The target is the acyl carrier protein from Actinomycetes, and the binder is a 93-residue minibinder.

Target sequence: MSNTDEAGDPRERLEELRGIIAEVLEIEPEELTDDSDFMEDHDADSLRAIEILARLDKRYHVEIPQSELPELTNLKAVYESLSRHAGWRD
Starting binder sequence: MKKKKKKEKEKRSLRFLLYIVPDGNKDKRRLEEMLKEPPSEENLETLKRYIKFISELIKEAEKFRDDPYFRYRKEQLKPLLRIAKAIYRRFKQ

This is the structural model for those sequences.
Amino acid sequence: MSNTDEAGDPRERLEELRGIIAEVLEIEPEELTDDSDFMEDHDADSLRAIEILARLDKRYHVEIPQSELPELTNLKAVYESLSRHAGWRD
Amino acid sequence: MKKKKKKEKEKRSLRFLLYIVPDGNKDKRRLEEMLKEPPSEENLETLKRYIKFISELIKEAEKFRDDPYFRYRKEQLKPLLRIAKAIYRRFKQ
Repeated sequence: MSNTDEAGDPRERLEELRGIIAEVLEIEPEELTDDSDFMEDHDADSLRAIEILARLDKRYHVEIPQSELPELTNLKAVYESLSRHAGWRD
Repeated sequence: MKKKKKKEKEKRSLRFLLYIVPDGNKDKRRLEEMLKEPPSEENLETLKRYIKFISELIKEAEKFRDDPYFRYRKEQLKPLLRIAKAIYRRFKQ
């Protein structure tokens, strides 16, 4: 009867997000820490940053504005933005 | 509201957005790599969003064309937009 079928588990959500972003950045998930900077630490460019948003919009059915991109510099920041746009409660 | 404080805030916000497009050839190299790849729906969606993003940056930078920094960044963005549009048209077909 529960609609929290593990998609509501914050830890599981974070690890799924880590996997998606790591795939876009072409690194292993273990290389992507919560605070590592996509551009400075993982050589991201603006195309990869926009690809991340496109994948999140598709996977989680959200619309994260591209104006937020300067704030979305690491995994933690992306998770917080995604949570707000998806309406998740942590 | 044309107060000095508001205009400086808008310039700072635009500088932050421009940081996403780093100086140098990173975006150009990635676009050239996308040209060599087979078309994919993911690449087309990314290109569509990129074109929109770069177009808006150029539009915003034009508002401050009296500032040499924004004129310079606008000129850096124009070729990226042209390349992205060319790739998008090719892949869309």

Every structure and every change in binding described here was computed, and none was confirmed by measurement.

### Variant R30K/L31M/R49W

In the starting template, binder Arg30 on helix 2 packed against the target's Asp45 and Leu47, close to the like-charged Arg48. Its neighbor Leu31 packed on Leu47. On helix 3, Arg49 lay against Ile50 and Ala54 and formed a salt bridge with Asp57. Benchmarked against the template, the R30K/L31M/R49W variant was predicted to rank far lower for binding. The model gave no reliable pose, so the new contacts cannot be read. One likely factor is that Trp49 has no charge to pair with Asp57. The template was unchanged.

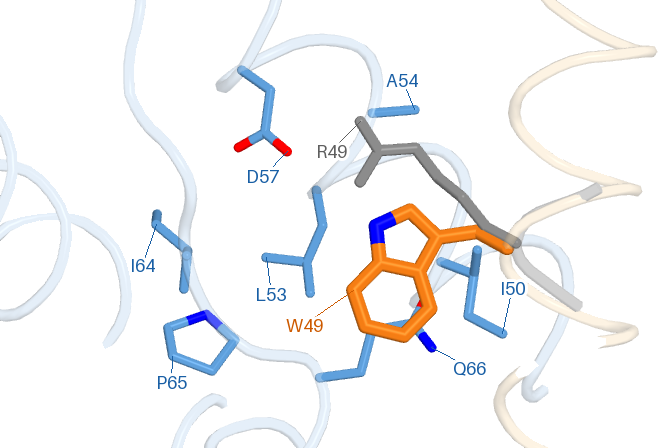
Close-up of R49W, with the variant laid onto the earlier design's pose: old side chain gray, new one orange, and target residues including Ile50, Ala54 and Asp57 blue. Only one of the repeated predictions is pictured each time, with dashes for its possible hydrogen bonds; the text goes by what most predictions agree on, which may be fewer bonds.

### Variant D27T/R30E/R49E

Binder Asp27, on helix 2, hydrogen-bonded to the target's Ser46, both side chain and backbone, despite sitting near the like-charged Asp45. Arg30 and Arg49 made the contacts already described. For D27T/R30E/R49E, binding to the target was predicted to be far lower. Again no dependable pose emerged. Two arginines had become glutamates facing Asp45 and Asp57, so charge repulsion is a plausible cause. The template stood.

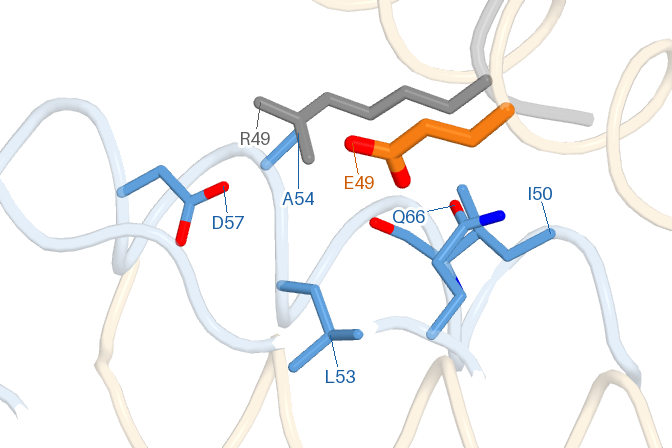
Close-up of R49E, with the variant laid onto the earlier design's pose, near target residues Ile50, Ala54 and Asp57.

### Variant K26I/E42M/R49E

Binder Lys26, on helix 2, packed on the target's Asp45 and formed a salt bridge with Asp43. Glu42, on helix 3, paired with Arg55 while lying close to the like-charged Glu51. Arg49 was again replaced by glutamate. Predicted binding by the K26I/E42M/R49E variant trailed that of the template by a wide margin. The pose was too uncertain to show contacts, but all three replacements removed a charge that had an opposite partner, which probably contributed. None was kept.

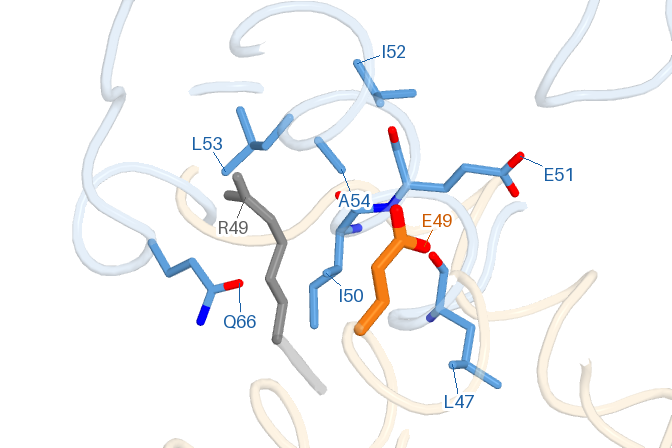
Close-up of R49E, with the variant laid onto the earlier design's pose, near target residues Ile50, Ala54 and Gln66.

### Variant L31I

This single replacement tested binder Leu31, which packed on the target's Leu47 from helix 2. Benchmarked against the template, the L31I variant was predicted to rank far lower for binding. Ile31 only grazed Leu47. Elsewhere, Glu42 gained a salt bridge with Lys58, while Asp27 lost its hydrogen bond to the backbone of Ser46. The two side chains are equally greasy, so their difference in shape is the likelier reason. Leu31 remained in the template.

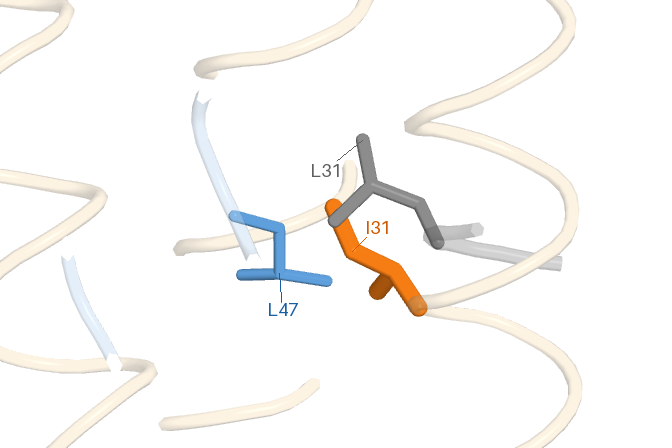
Close-up of L31I beside target residue Leu47.

### Variant F16H/R30V/Y50W

Binder Phe16, on helix 1, packed on the target's Pro70. Arg30 met Asp45 and Leu47, and Tyr50, on helix 3, packed on Leu47 and Ile50. For F16H/R30V/Y50W, binding to the target was predicted to be far lower. His16 still covered Pro70, and Trp50 kept its old contacts while adding packing and a hydrogen bond to Ser46. Val30 kept Leu47 but lost Asp45, perhaps because it has no charge to offer. That loss alone hardly explains so large a drop. The template was retained.

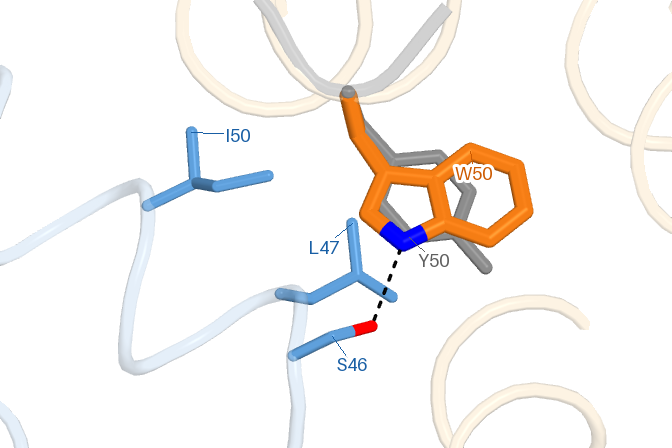
Close-up of Y50W near target residues Ser46, Leu47 and Ile50.

### Variant F53L

Binder Phe53, on helix 3, packed on the target's Ile50, Gln66 and Leu69. It was the only residue replaced. Predicted binding by the F53L variant surpassed that of the template. The smaller Leu53 merely skimmed Ile50 and Gln66, and Glu42 lost its salt bridge with Arg55. In exchange, Phe16 reached Glu71, and Lys26 hydrogen-bonded to the backbone of Met39. These mixed changes do not explain the gain. F53L was carried forward in a new template.

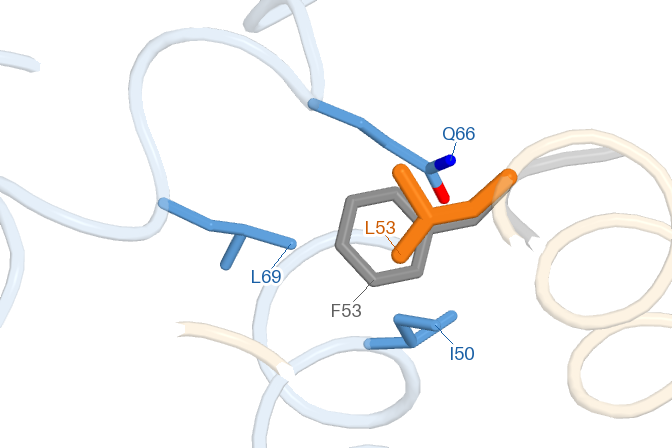
Close-up of F53L near target residues Ile50, Gln66 and Leu69.

### Variant Y19M/D27E/L31F

Binder Tyr19, on helix 1, had no lasting contact with the target. Asp27 hydrogen-bonded to and packed on Ser46, and Leu31 packed on Leu47. Benchmarked against the template, the Y19M/D27E/L31F variant was predicted to rank lower for binding. Glu27 kept the Ser46 contacts and Phe31 kept Leu47, but Arg30 no longer packed on Asp45, and Tyr50 exchanged its packing on Ile50 for a hydrogen bond to Ser46. The bulkier side chains on helix 2 may have disturbed their neighbors. The template held.

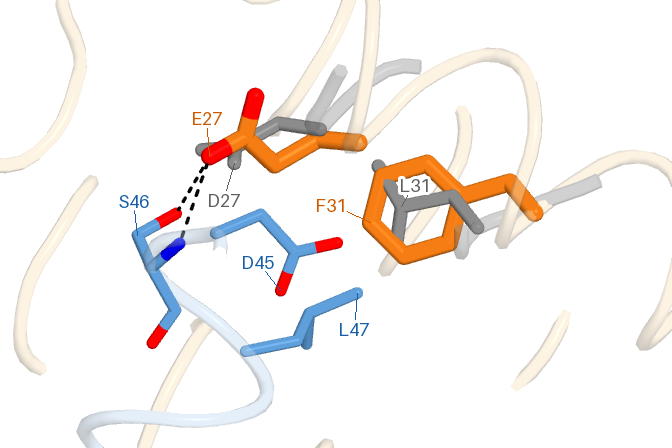
Close-up of D27E and L31F near target residues Asp45, Ser46 and Leu47.

### Variant R49N

Here Arg49 was replaced alone. In the template it packed on the target's Ile50 and Ala54 and formed a salt bridge with Asp57. For R49N, binding to the target was predicted to be lower. Asn49 retained only Ile50, although Glu42 regained its salt bridge with Arg55. Asparagine is shorter and uncharged, which probably cost the contacts with Ala54 and Asp57. Arg49 stayed.

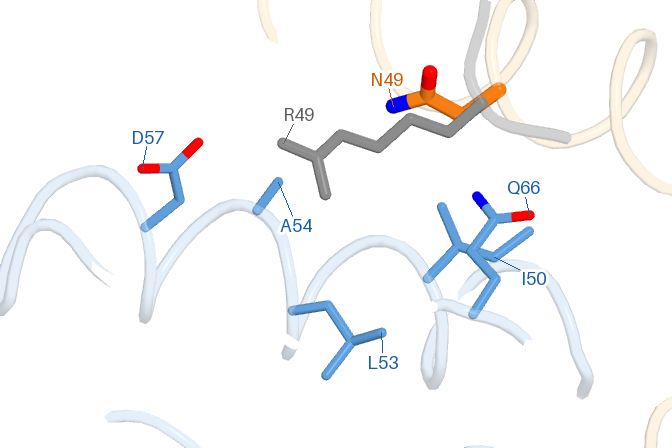
Close-up of R49N near target residues Ile50, Ala54 and Asp57.

### Variant I54V

Binder Ile54, on helix 3, made no steady contact with the target. Predicted binding by the I54V variant resembled that of the template. Val54 made no steady contact either, in keeping with a small change away from the interface. The replacement was not carried forward.

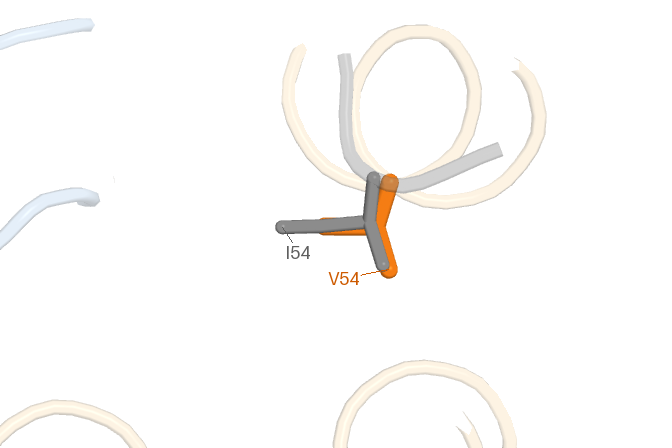
Close-up of I54V, with no target residue close enough to be drawn.

### Variant I20H/K26V/D27S

Binder Ile20, on helix 1, packed on the target's Leu69 and Pro70, and its backbone hydrogen-bonded to Ser46. Lys26 formed a salt bridge with Asp43 and hydrogen-bonded to the backbone of Met39 and Ala44. Asp27 held Ser46. Benchmarked against the template, the I20H/K26V/D27S variant was predicted to rank far lower for binding. The whole pose shifted. His20 and Val26 did little more than touch Met39 and Asp45, and Ser27 hydrogen-bonded to Asp45 instead of Ser46. Losing a greasy contact at 20 and a charge at 26 may both have mattered. The template was kept.

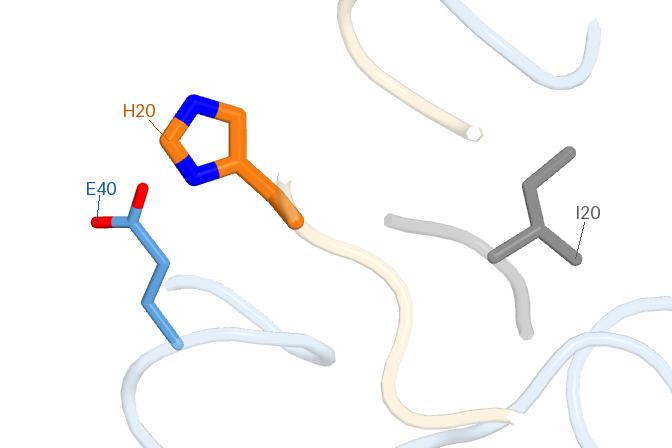
Close-up of I20H, with the old binder laid onto the new pose, near target residue Glu40.

### Variant F16W/D27V/R30T

Phe16 packed on the target's Pro70 and Glu71, Asp27 bonded to Ser46, and Arg30 packed on Asp45, Leu47 and Arg48. For F16W/D27V/R30T, binding to the target was predicted to be far lower. No trustworthy pose was found. Valine's side chain cannot hydrogen-bond to Ser46, a probable handicap, though the three effects cannot be separated. All three were dropped.

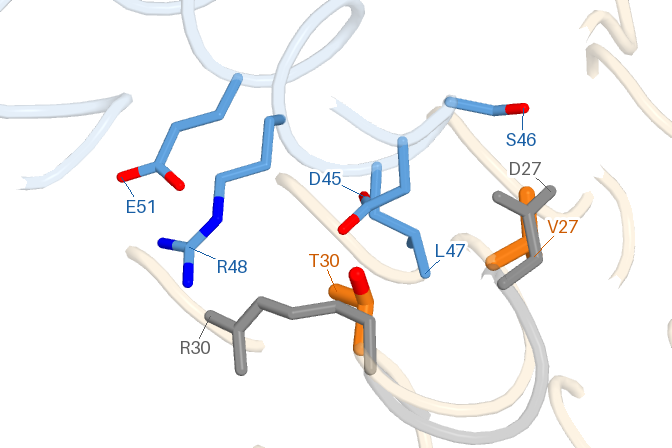
Close-up of R30T and D27V, with the variant laid onto the earlier design's pose, near target residues Asp45, Ser46 and Leu47.

### Variant D27N/R49Y/Y50F

The template's Asp27 bonded to the target's Ser46, Arg49 paired with Asp57, and Tyr50 packed on Ser46, Leu47 and Ile50. Predicted binding by the D27N/R49Y/Y50F variant fell far short of the template's. The contacts could not be resolved. Tyr49, being uncharged, could not replace the salt bridge to Asp57, which may be part of the reason. The template did not change.

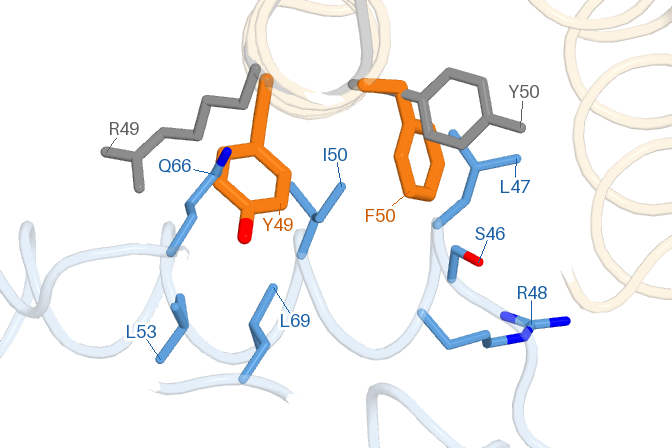
Close-up of R49Y and Y50F, with the variant laid onto the earlier design's pose, near target residues Ser46, Leu47 and Ile50.

### Variant F16L/Y19F/R30N

Phe16 lay on the target's Pro70 and Glu71, Tyr19 had no settled partner, and Arg30 covered Asp45, Leu47 and Arg48. Benchmarked against the template, the F16L/Y19F/R30N variant was predicted to rank far lower for binding. Leu16 kept only Pro70. Asn30 hydrogen-bonded to Asp45 but lost its packing, probably because it is much shorter than arginine. The template remained in place.

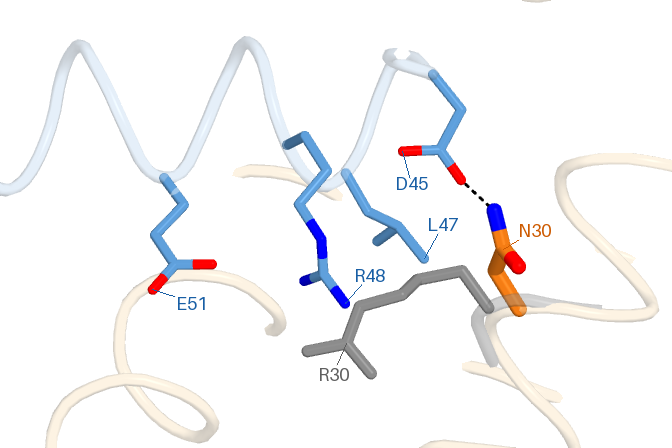
Close-up of R30N near target residues Asp45, Leu47 and Arg48.

### Variant F16R/T46V/K92T

Phe16 packed on the target's Pro70 and Glu71. Thr46, on helix 3, packed on Leu47 and Glu51, while Lys92, on helix 4, had no steady contact. For F16R/T46V/K92T, binding to the target was predicted to be higher. Arg16 only brushed Pro70 and Glu71, Val46 kept both of its contacts, and Glu42 regained its salt bridge with Arg55. Arginine's positive charge may suit the neighborhood of Glu71, but the three replacements were not tested apart. All were carried forward, alongside F53L.

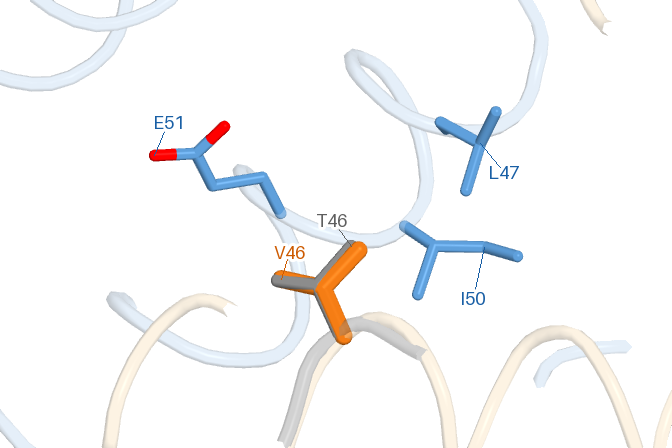
Close-up of T46V near target residues Leu47, Ile50 and Glu51.

### Variant L17F/V21I/N25K

Binder Leu17, on helix 1, packed on the target's Ser67 and Pro70. Val21, in the following loop, just touched Ser46, and Asn25, on helix 2, had no steady contact. Predicted binding by the L17F/V21I/N25K variant surpassed that of the template. Phe17 kept both contacts, Ile21 now packed on Ser46, and Lys26 hydrogen-bonded to the backbone of Ala44. The larger greasy side chains may have filled the surface better, though their shares are unknown. All three replacements joined the template.

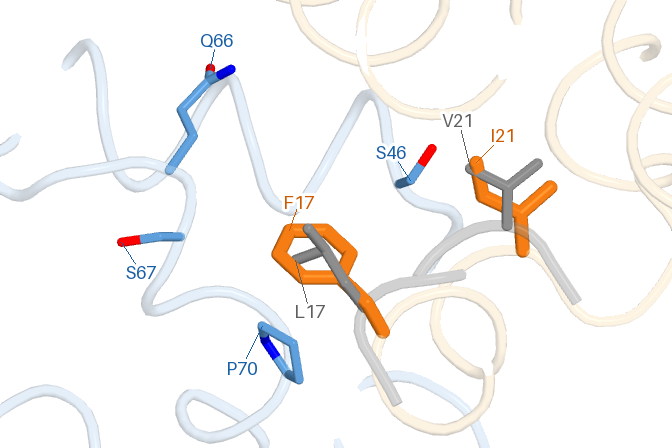
Close-up of L17F and V21I near target residues Ser46, Ser67 and Pro70.

### Variant F17H/R29E/L31T

Phe17 packed on the target's Ser67 and Pro70, Arg29, on helix 2, formed a salt bridge with Asp43, and Leu31 packed on Leu47. Benchmarked against the template, the F17H/R29E/L31T variant was predicted to rank lower for binding. His17 kept only Pro70, Glu29 had no steady contact, and Thr31 scarcely met Leu47. Glutamate has the wrong charge to pair with Asp43, a likely contributor. The template was unaltered.

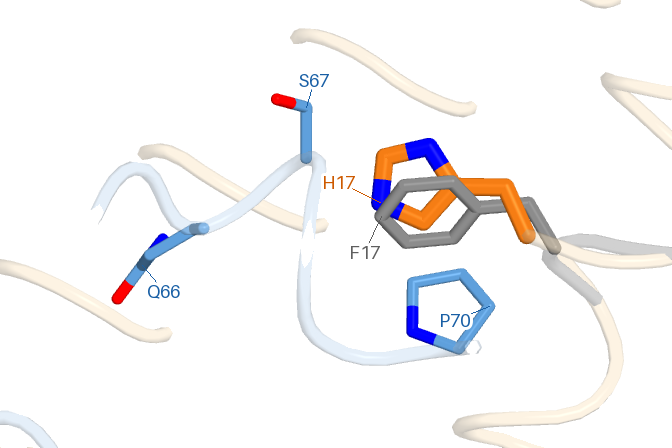
Close-up of F17H near target residues Gln66, Ser67 and Pro70.

### Variant I20M/D27T/E42S

Ile20 packed on the target's Ser46, Leu69 and Pro70. Asp27 bonded to Ser46, and Glu42 paired with Arg55 while packing on Glu51. For I20M/D27T/E42S, binding to the target was predicted to be far lower. Met20 moved to Met39 and Pro70, Thr27 bonded to Asp45 instead, and Ser42 had no steady contact. Arg30 gained salt bridges with Asp43 and Asp45, but Arg29 lost its own. Short, neutral Ser42 could not pair with Arg55, which may have contributed. Nothing was carried forward.

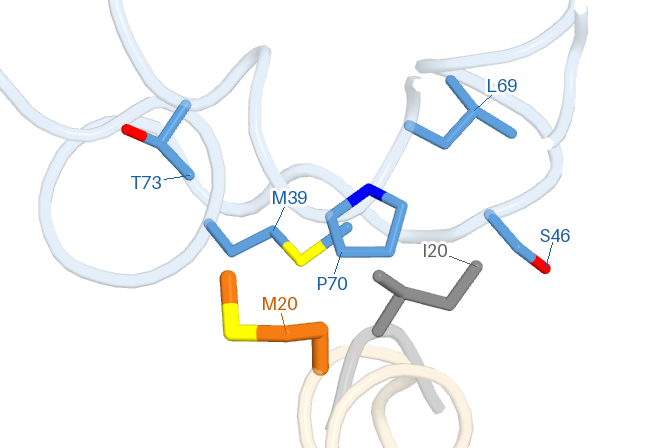
Close-up of I20M near target residues Met39, Ser46, Leu69 and Pro70.

### Variant R16I/L31I/Y50W

Arg16 now formed a salt bridge with the target's Glu71, Leu31 packed on Leu47, and Tyr50 packed on Leu47 and Ile50. Predicted binding by the R16I/L31I/Y50W variant trailed that of the template by a wide margin. Ile16 barely reached Pro70. Ile31 kept Leu47, and Trp50 added contacts with Ser46, but Arg29 lost its salt bridge with Asp43. Uncharged Ile16 could not pair with Glu71, a probable part of the loss. The template stood.

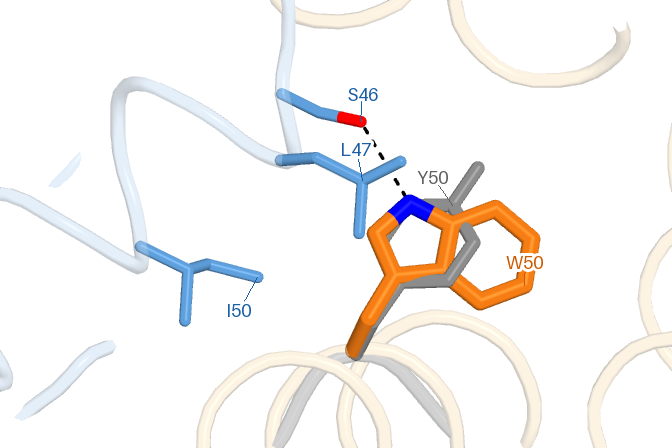
Close-up of Y50W near target residues Ser46, Leu47 and Ile50.

### The final design

The best design overall was the L17F/V21I/N25K variant, which also carried F53L and F16R/T46V/K92T. Its binding was predicted to be far better than that of the starting design.

Final binder sequence: MKKKKKKEKEKRSLRRFLYIIPDGKKDKRRLEEMLKEPPSEENLEVLKRYIKLISELIKEAEKFRDDPYFRYRKEQLKPLLRIAKAIYRRFTQ

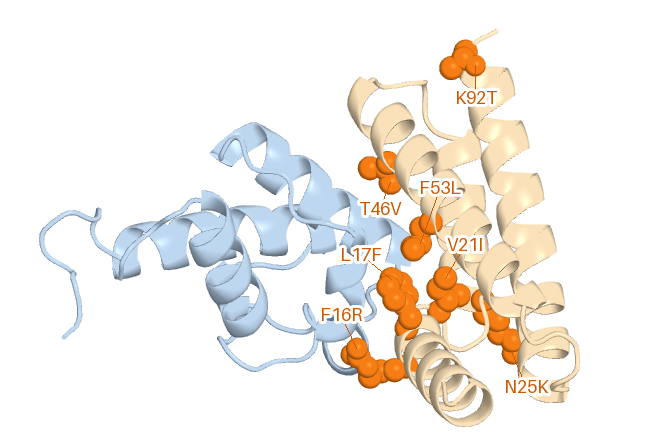
The whole final complex, target pale blue and binder pale orange, with side chains that differ from the start shown as orange spheres.

### What this target wants from a binder

The predictions favor a positively charged helix 2 facing the target's Asp43 and Asp45, with Lys26, Arg29 and Arg30 in place. Every replacement there accompanied a drop, though always in combination, and even the charge-preserving R30K came with one. Asp27 seems worth keeping for its hydrogen bonds to Ser46; all its substitutes were likewise tested in company.

The clearest evidence concerns two positions. Leu31 suits Leu47, and isoleucine alone was predicted to cost a great deal. Arg49 suits Ile50, Ala54 and Asp57; asparagine alone lowered predicted binding, and tryptophan, tyrosine and glutamate appeared only in variants that fared far worse.

Around Ser46, Ser67, Leu69 and Pro70, the predictions favor greasy side chains: Phe17, Ile20 and Ile21. Arg16 can pair with Glu71, and Glu42 with Arg55. Tyr50 is best left alone, since even tryptophan, with its extra contacts, came with large drops. At 53, leucine was favored over phenylalanine for reasons the contacts do not show. Above all, the predictions advise against placing negative charge opposite Asp43, Asp45 or Asp57, with Asp27 the notable exception.